# Mutating a minibinder against Burkholderiales DNA topoisomerase

The target is DNA topoisomerase (ATP-hydrolyzing) from Burkholderiales.

Target sequence: MTQFPDPLHDLTATAVQALTLYCLAEFQSGHASTIRVTAEGASFSVSDNGRGHPIDKTVEGTAYLRFIYTHFDYPFESGRDAPIQLQGIGMSLVNALCSELQLTVKKPDAELRLLFNHGQLTQTTRTAGVFEETGITVSAKIAPHLCGKSVDQERLEAWLVGVLATAPSLSLFFNGRRLQPPSQRAG

Starting binder: DEEEEEREAIVDYLIAALEAQYERIKKSKNSDEALAYLEKIVKFVIKLAKDGGFSEEYIDELEKILKKI

In silico complex, binder last:
């Protein structure tokens, strides 16, 4: 079965899909090679090894990272920071649906960590350092009283394998396992 | 109860954020793409609220936002 259920049926899967498409855009731009997804119950994480978002930029007086996780309009200056131009529900709605969400952005010389509860920024931590890998990681939990089911891992995995059909050179991991494109013949 | 409080917190935040985004877009150079995206999000939130059994009061507020778009 290639069809994913109604987004409201599996909010955790829906959130993972939105974040994965966001990270996929970084891969498609040529700046990431790896996306890692974990999902169990109502908890999930999605990461890429791309450039990481700008951590010193502001938009209309608001820190850029807070802006893109708390605003629901068409993306910003480039229109390229939103998941594939209005596909999916976007980062801000995912953030609002989560009782907790942590965004970690790694740059070569700094790490920025933002903590949110239902879209409300509660903590910002910046750590100076030298980091070998860059990228973003979102770790979150769908609000417990909003999501009555554990994520359907089998259906989510099938969807992720479908993503690989469009991006066969992507290194995509689900719950620690590297996924393979569908119907691929290896030599 | 905890379920009702969580639902109210989520929808109160969403209504405030959606209204603020609408006002921001309308005050800036108008962008058909930004408004179309916002409409899509508001429709999703309305469906979430209806399917999740949120009070009619919140659904009415969301519908008002949709009408402005």
């Amino acid at each position: 079965m290639t069809q994913f259920p109604d987004p409201l049926h599996d909010l955790t899967a829906t959130a993972v899909q939105a974040l994965t498409l966001y990270c996929l855009a970084e891969f498609q731009s040529g700046h990431a090679s790896t996306i890692r997804v974990t999902a169990e119950g109502a908890s999930f994480s999605v990461s890429d090894n791309g450039r990481g978002h700008p951590i010193d930029k502001t938009v209309e007086g608001t820190a850029y990272l807070r802006f893109i996780y708390t605003h629901f309009d068409y993306p910003f200056e480039s229109g390229r920071d939103a998941p594939i131009q209005l596909q999916g529900i976007g980062m801000s709605l995912v953030n609002a649906l989560c009782s907790e969400l942590q965004l970690t952005v790694k740059k070569p010389d700094a790490e920025l960590r933002l903590l949110f509860n239902h879209g409300q920024l509660t903590q910002t931590t910046r750590t100076a350092g030298v980091f070998e890998e860059t990228g973003i990681t979102v770790s979150a939990k769908i609000a417990p009283h909003l999501c009555g089911k554990s994520v359907d891992q089998e259906r989510l995995e099938a969807w992720l394998v479908g993503v690989l059909a469009t991006a066969p050179s992507l290194s995509l991991f689900f719950n620690g396992r590297r996924l393979q494109p569908p119907s691929q013949r290896a030599g | 109860d905890e379920e009702e409080e969580e639902r109210e917190a989520i929808v109160d935040y969403l209504i405030a954020a959606l209204e603020a985004q609408y006002e921001r877009i309308k005050k800036s150079k108008n962008s058909d793409e930004a408004l179309a995206y916002l409409e899509k999000i508001v429709k999703f939130v309305i469906k979430l609220a209806k399917d999740g059994g949120f009070s009619e009061e919140y659904i009415d507020e969301l519908e008002k936002i949709l009408k402005k778009i």

All structures here are computed, so every effect on binding is a prediction, not a measurement.

## N30F, Y37F and G52K

What happens when the starting binder, the first baseline, takes N30F in a loop and Y37F and G52K in helix 2?

Prediction: affinity is much lower. Of the original residues, only Y37 steadily touches the target, at F72 and D73, and phenylalanine keeps its ring but drops its hydroxyl. The candidate has no reliable bound pose, leaving the cause open.

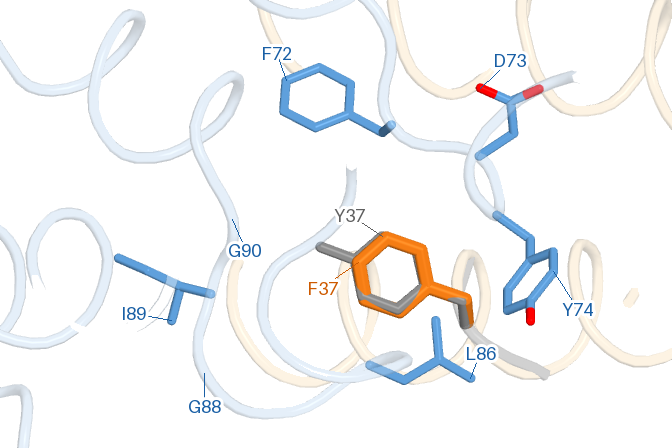
Y37F overlaid on the baseline pose near target F72 and D73, with the old side chain gray, the new one orange and target residues blue. Dashes in these pictures mark polar contacts in a single prediction; the text counts only contacts that most of the models share.

## L14I, Q21F and E33A

How do L14I and Q21F in helix 1 fare alongside E33A in helix 2?

Prediction: the candidate binds worse. I14 keeps leucine's contact with target A96 but loses F72, and the short A33 gives up target Y74. F21 stays against target F72, exchanging H71 for D73 and F76. The losses may outweigh the added ring and new hydrogen bonds elsewhere.

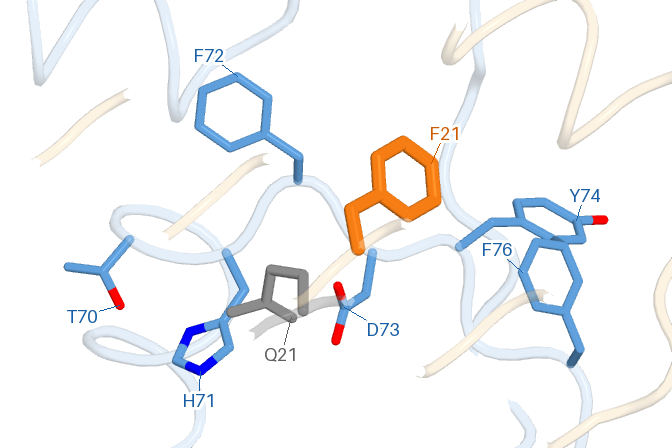
Q21F among target H71, F72, D73 and F76.

## E6Q, Q21H and A34V

What about E6Q and Q21H in helix 1, with A34V in helix 2?

Prediction: affinity falls sharply. In the baseline, E6 hydrogen-bonds to the target's H145 backbone, Q21 lies against target H71 and F72, and A34 grazes target Y74. Removing E6's charge might weaken its bond, but no dependable pose is available to check.

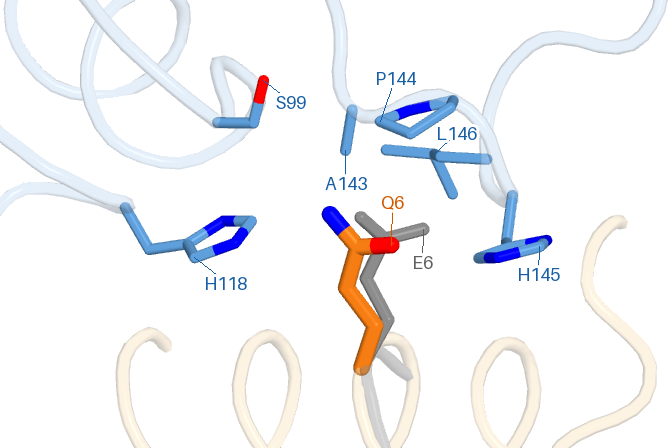
E6Q overlaid on the baseline pose beside target H118 and H145.

## I10F, A34E and F54R

Does combining I10F, A34E and the loop mutation F54R help?

Prediction: binding is far worse, with no trustworthy pose. Baseline I10 and F54 both cover target L146, and I10 also meets H118. A bulkier ring and a charged arginine may disrupt that nonpolar patch, while E34 adds charge near target Y74.

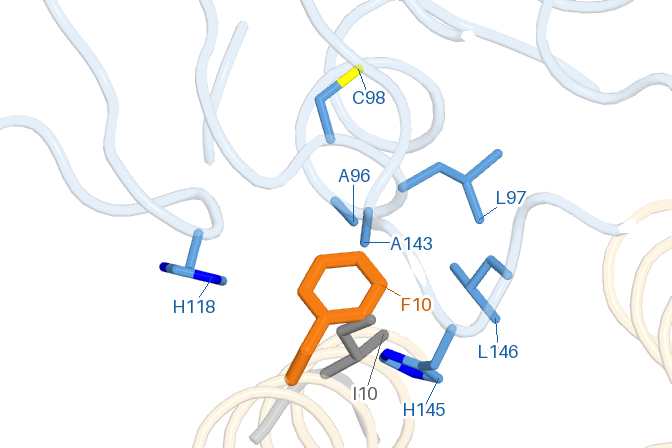
I10F near target H118 and L146.

## E6I, L14Y, I41W and K47V

How does the binder respond to E6I and L14Y in helix 1, plus I41W and K47V in helix 2?

Prediction: affinity is much lower, and the pose is uncertain. L14 and I41 flank target F72 in the baseline, so larger rings could crowd it. Isoleucine also cannot make E6's side-chain hydrogen bond to target H145, and valine shortens K47's reach toward target L8.

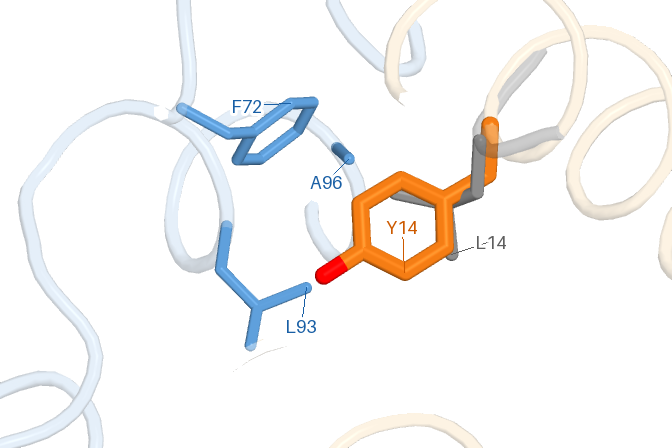
L14Y overlaid on the baseline pose by target F72, L93 and A96.

## E33W, K47M and D51W

What follows when helix 2 receives E33W, K47M and D51W?

Prediction: the candidate binds worse. M47 adds target F4 to lysine's contact with L8, and W51 rests against target L8 and H9, where aspartate only brushed L8. W33, however, leaves target Y74 and merely skims I84. More nonpolar contact does not ensure higher predicted affinity.

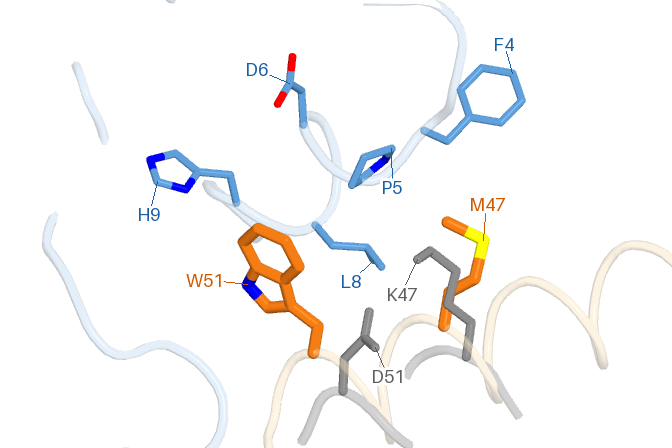
D51W and K47M beside target F4, L8 and H9.

## Y37F and D51K

Is Y37F useful when paired with D51K in the same helix?

Prediction: affinity drops steeply. The pair removes a hydroxyl beside target F72 and D73 and reverses a charge near target L8. With no credible pose, the contacts cannot explain the drop.

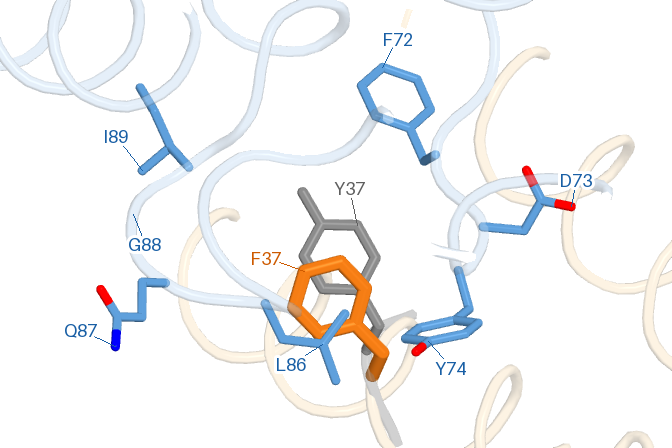
Y37F overlaid on the baseline pose near target F72, D73 and L86.

## E2R, R24L, I25N and Y37F

What if Y37F accompanies E2R, R24L and I25N in helix 1?

Prediction: binding is far worse, without a settled pose. Leucine cannot keep R24's salt bridge to target E60, one possible cost. I25 and Y37 both border target D73 in the baseline, so that site changes too, whereas E2 hardly reaches target H145.

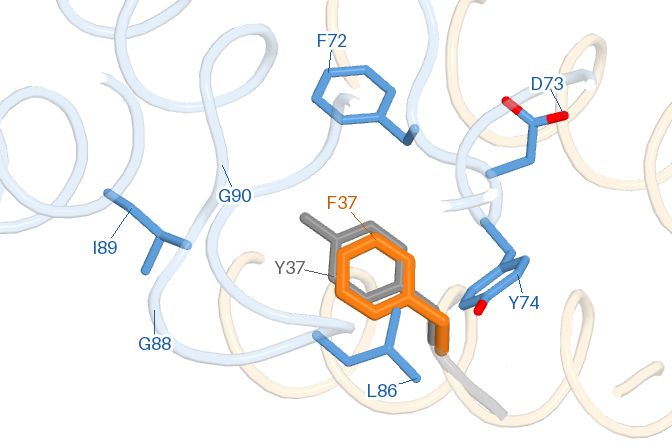
Y37F overlaid on the baseline pose near target F72, D73 and Y74.

## Q21N and R24N

How do the neighboring helix 1 mutations Q21N and R24N perform?

Prediction: affinity is much lower. Asparagine is shorter than Q21, which meets target H71 and F72, and lacks the charge R24 offers target E60. Losing that salt bridge is again a plausible cause, though the pose is too uncertain to say.

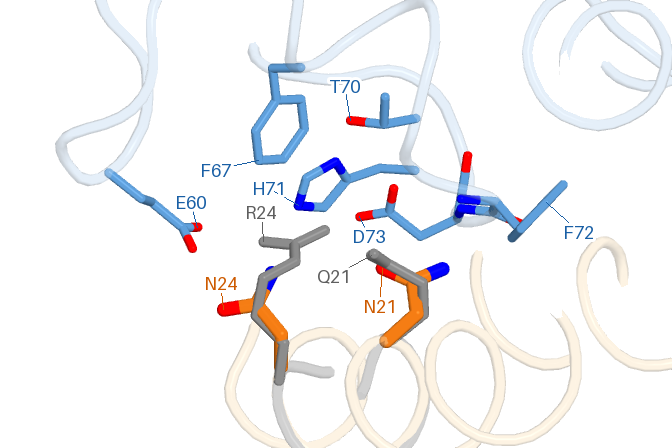
Q21N and R24N overlaid on the baseline pose near target E60, H71 and F72.

## N30F, Y37F and I41Q

What do N30F and Y37F do alongside I41Q in helix 2?

Prediction: the candidate binds better and becomes the baseline, carrying all three mutations forward. F37 moves from target F72 and D73 to Y74 and L86, while F30 makes no lasting contact. Where I41 touched target F72 and I89, Q41 hydrogen-bonds to the I89 backbone and meets L93.

This differs from the first candidate by having I41Q instead of G52K. A polar group that reaches the target's backbone may help, but so may keeping G52.

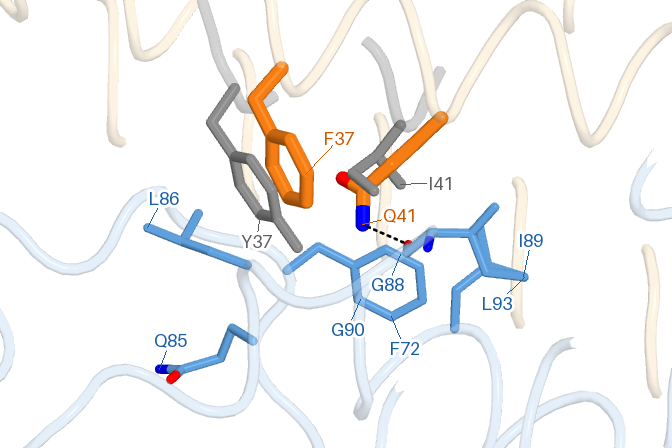
Y37F and I41Q among target F72, L86, I89 and L93.

## A17K and Q21G

Where do A17K and Q21G, a turn apart in helix 1, take this baseline?

Prediction: affinity is higher, and both mutations are kept. K17 retains alanine's contact with target F72 and adds a hydrogen bond to the T70 backbone. G21 surrenders glutamine's contact with target F72 and its bond to the D73 backbone, and binder Q41 loses its bond to target I89. Glycine may make room for the long lysine, although neither is tested alone.

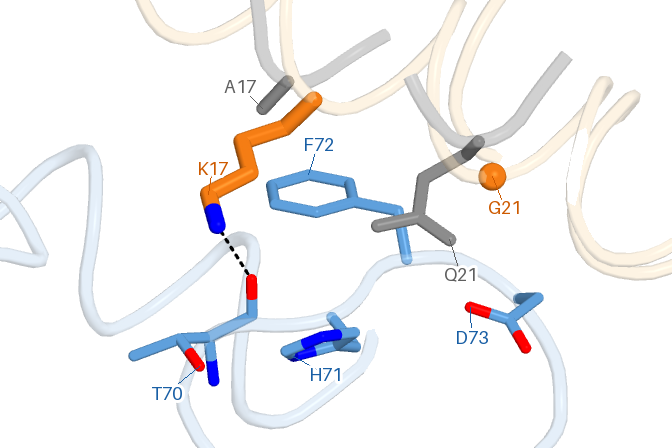
Q21G and A17K beside target T70, F72 and D73.

## E3F, Y13F, F37L and L38T

What comes of E3F and Y13F in helix 1, with F37L and L38T in helix 2?

Prediction: binding is much worse, with no reliable pose. Y13F removes the hydroxyl that probably supplies the hydrogen bond to the target's G119 backbone. The others alter contacts with target H145 (from E3), Y74, L86 and G90 (from F37), and F72 (from L38), so the cause may be shared.

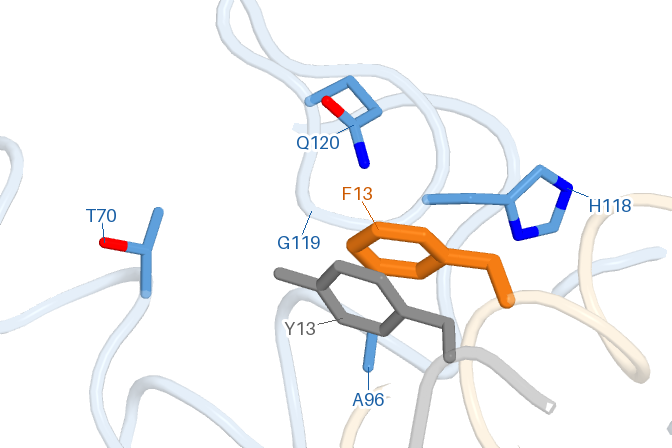
Y13F overlaid on the baseline pose near target A96 and G119.

## E3R, E6Q, L14F and L18R

How does helix 1 handle E3R, E6Q, L14F and L18R together?

Prediction: affinity is far lower, and the pose is unresolved. The first two remove negative charges beside target H145. Baseline L14 sits among target F72, L93 and A96, and L18 also touches F72, so extra bulk and charge may fit poorly there.

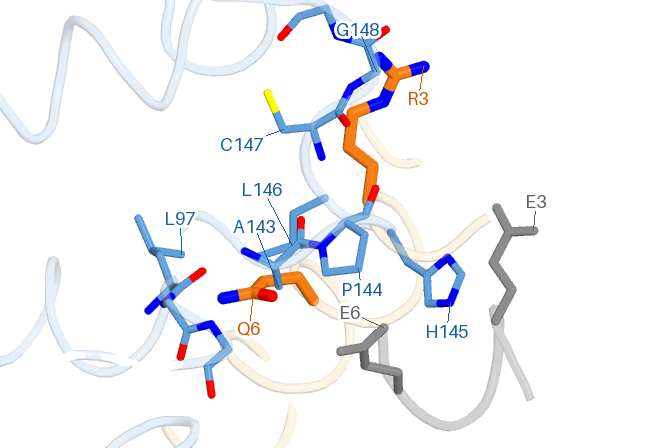
E6Q and E3R overlaid on the baseline pose around target H145.

## I10R and D51E

What is the effect of I10R in helix 1 and D51E in helix 2?

Prediction: the candidate binds worse. R10 hydrogen-bonds to target A96 and H118 but abandons isoleucine's contact with L146. Binder E6 and Q41 lose their bonds to target H118 and F72, respectively. E51, like aspartate, touches target L8 and keeps a negative charge near target D6. The new bonds apparently fail to repay the losses.

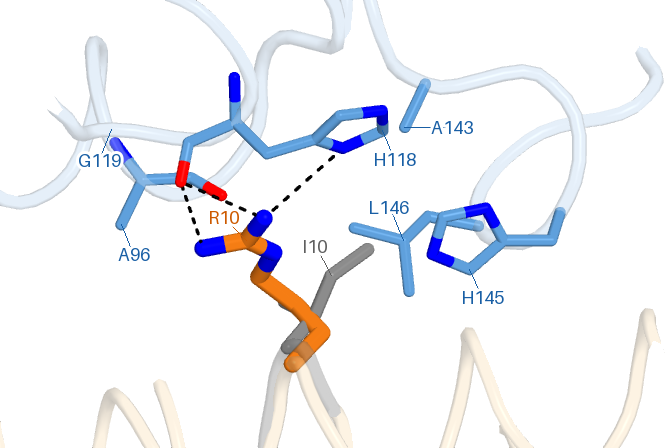
I10R among target A96, H118 and L146.

## A9M, L14I, A16E and V42T

And A9M, L14I and A16E in helix 1, with V42T in helix 2?

Prediction: affinity is higher, so all four enter the baseline. M9 reaches target H118, where alanine made no steady contact. I14 preserves leucine's contacts with target F72, L93 and A96, while E16 and T42 stay off the interface. Binder E6 trades its bond to target H118 for one to the H145 backbone. Methionine's reach is a plausible contributor, though it is not isolated.

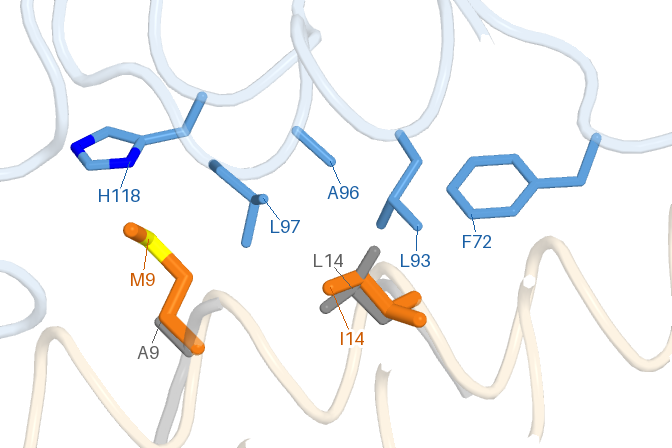
L14I and A9M near target F72, L93, A96 and H118.

## A34L and S55E

Do A34L in helix 2 and S55E in a loop matter?

Prediction: affinity is about the same, and the baseline stays. L34 contacts target F76, where alanine only grazed Y74, and position 55 remains without a steady partner. Binder Q41 loses its bond to the target's F72 backbone, perhaps offsetting the gain.

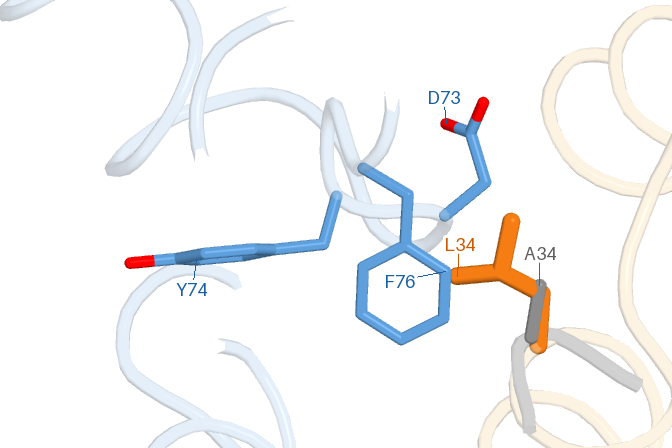
A34L near target Y74 and F76.

## I25A and K40I

What results from I25A in helix 1 and K40I in helix 2?

Prediction: binding is essentially unchanged, and neither is kept. A25 loses most of isoleucine's contact with target D73. I40 rests against target G88 in place of lysine's bond to the L86 backbone. Binder Q41 gains a bond to the target's G90 backbone while K17 loses its bond to target T70, so the exchanges may cancel.

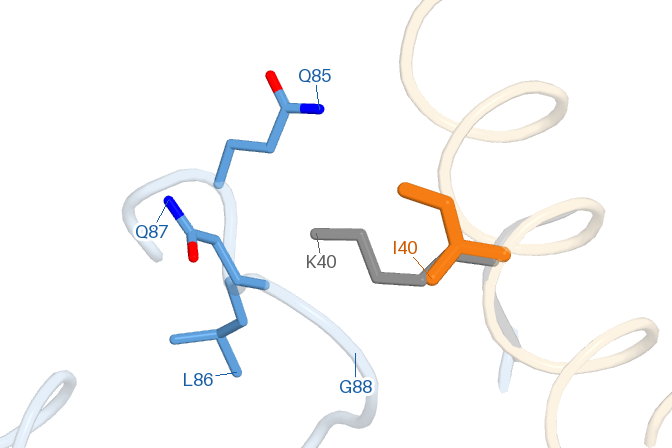
K40I beside target L86 and G88.

## What this target wants from a binder

The best design carries A9M, L14I, A16E, A17K, Q21G, N30F, Y37F, I41Q and V42T. It is predicted to bind far better than the start, with a confidently modeled interface.

Final binder: DEEEEEREMIVDYIIEKLEAGYERIKKSKFSDEALAFLEKQTKFVIKLAKDGGFSEEYIDELEKILKKI

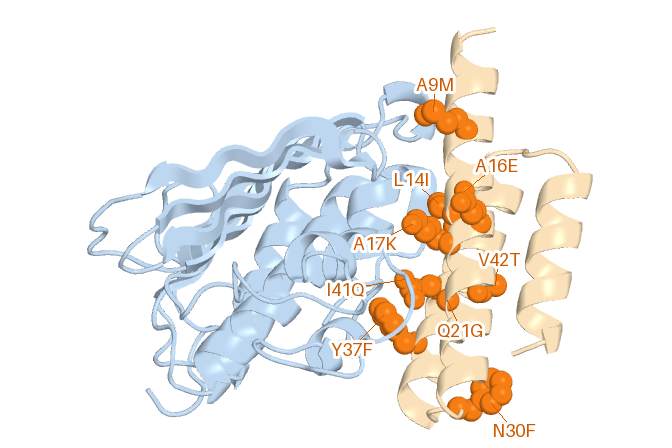
The whole final complex, target pale blue and binder pale orange, with side chains that differ from the start as orange spheres.

The predictions favor a nonpolar center. Aliphatic binder residues I14, L18 and L38 surround target F72, while binder I10 and F54 cover target L146. Along helix 2, F37 meets target L86 and I89, F44 and V45 meet target L93, and L48 meets target L8 and L11.

They also favor polar side chains that reach the target's backbone: binder E6 and R7 to H145, Y13 to G119, K17 to T70 and Q41 to F72. Binder R24 supplies a positive charge, finally paired with target D73, and M9 adds nonpolar contact with target H118. Positions 25, 34 and 40 appear to allow some variation.

Predicted affinity is lower in candidates that replace binder E6, I10, Y13 or R24, put aromatic rings at 14 or 41, or add charge at 18 or 54. These mutations all come with others, so the cautions are tentative, and Y37F and L14I show that the same mutation can appear in both better and worse predicted binders.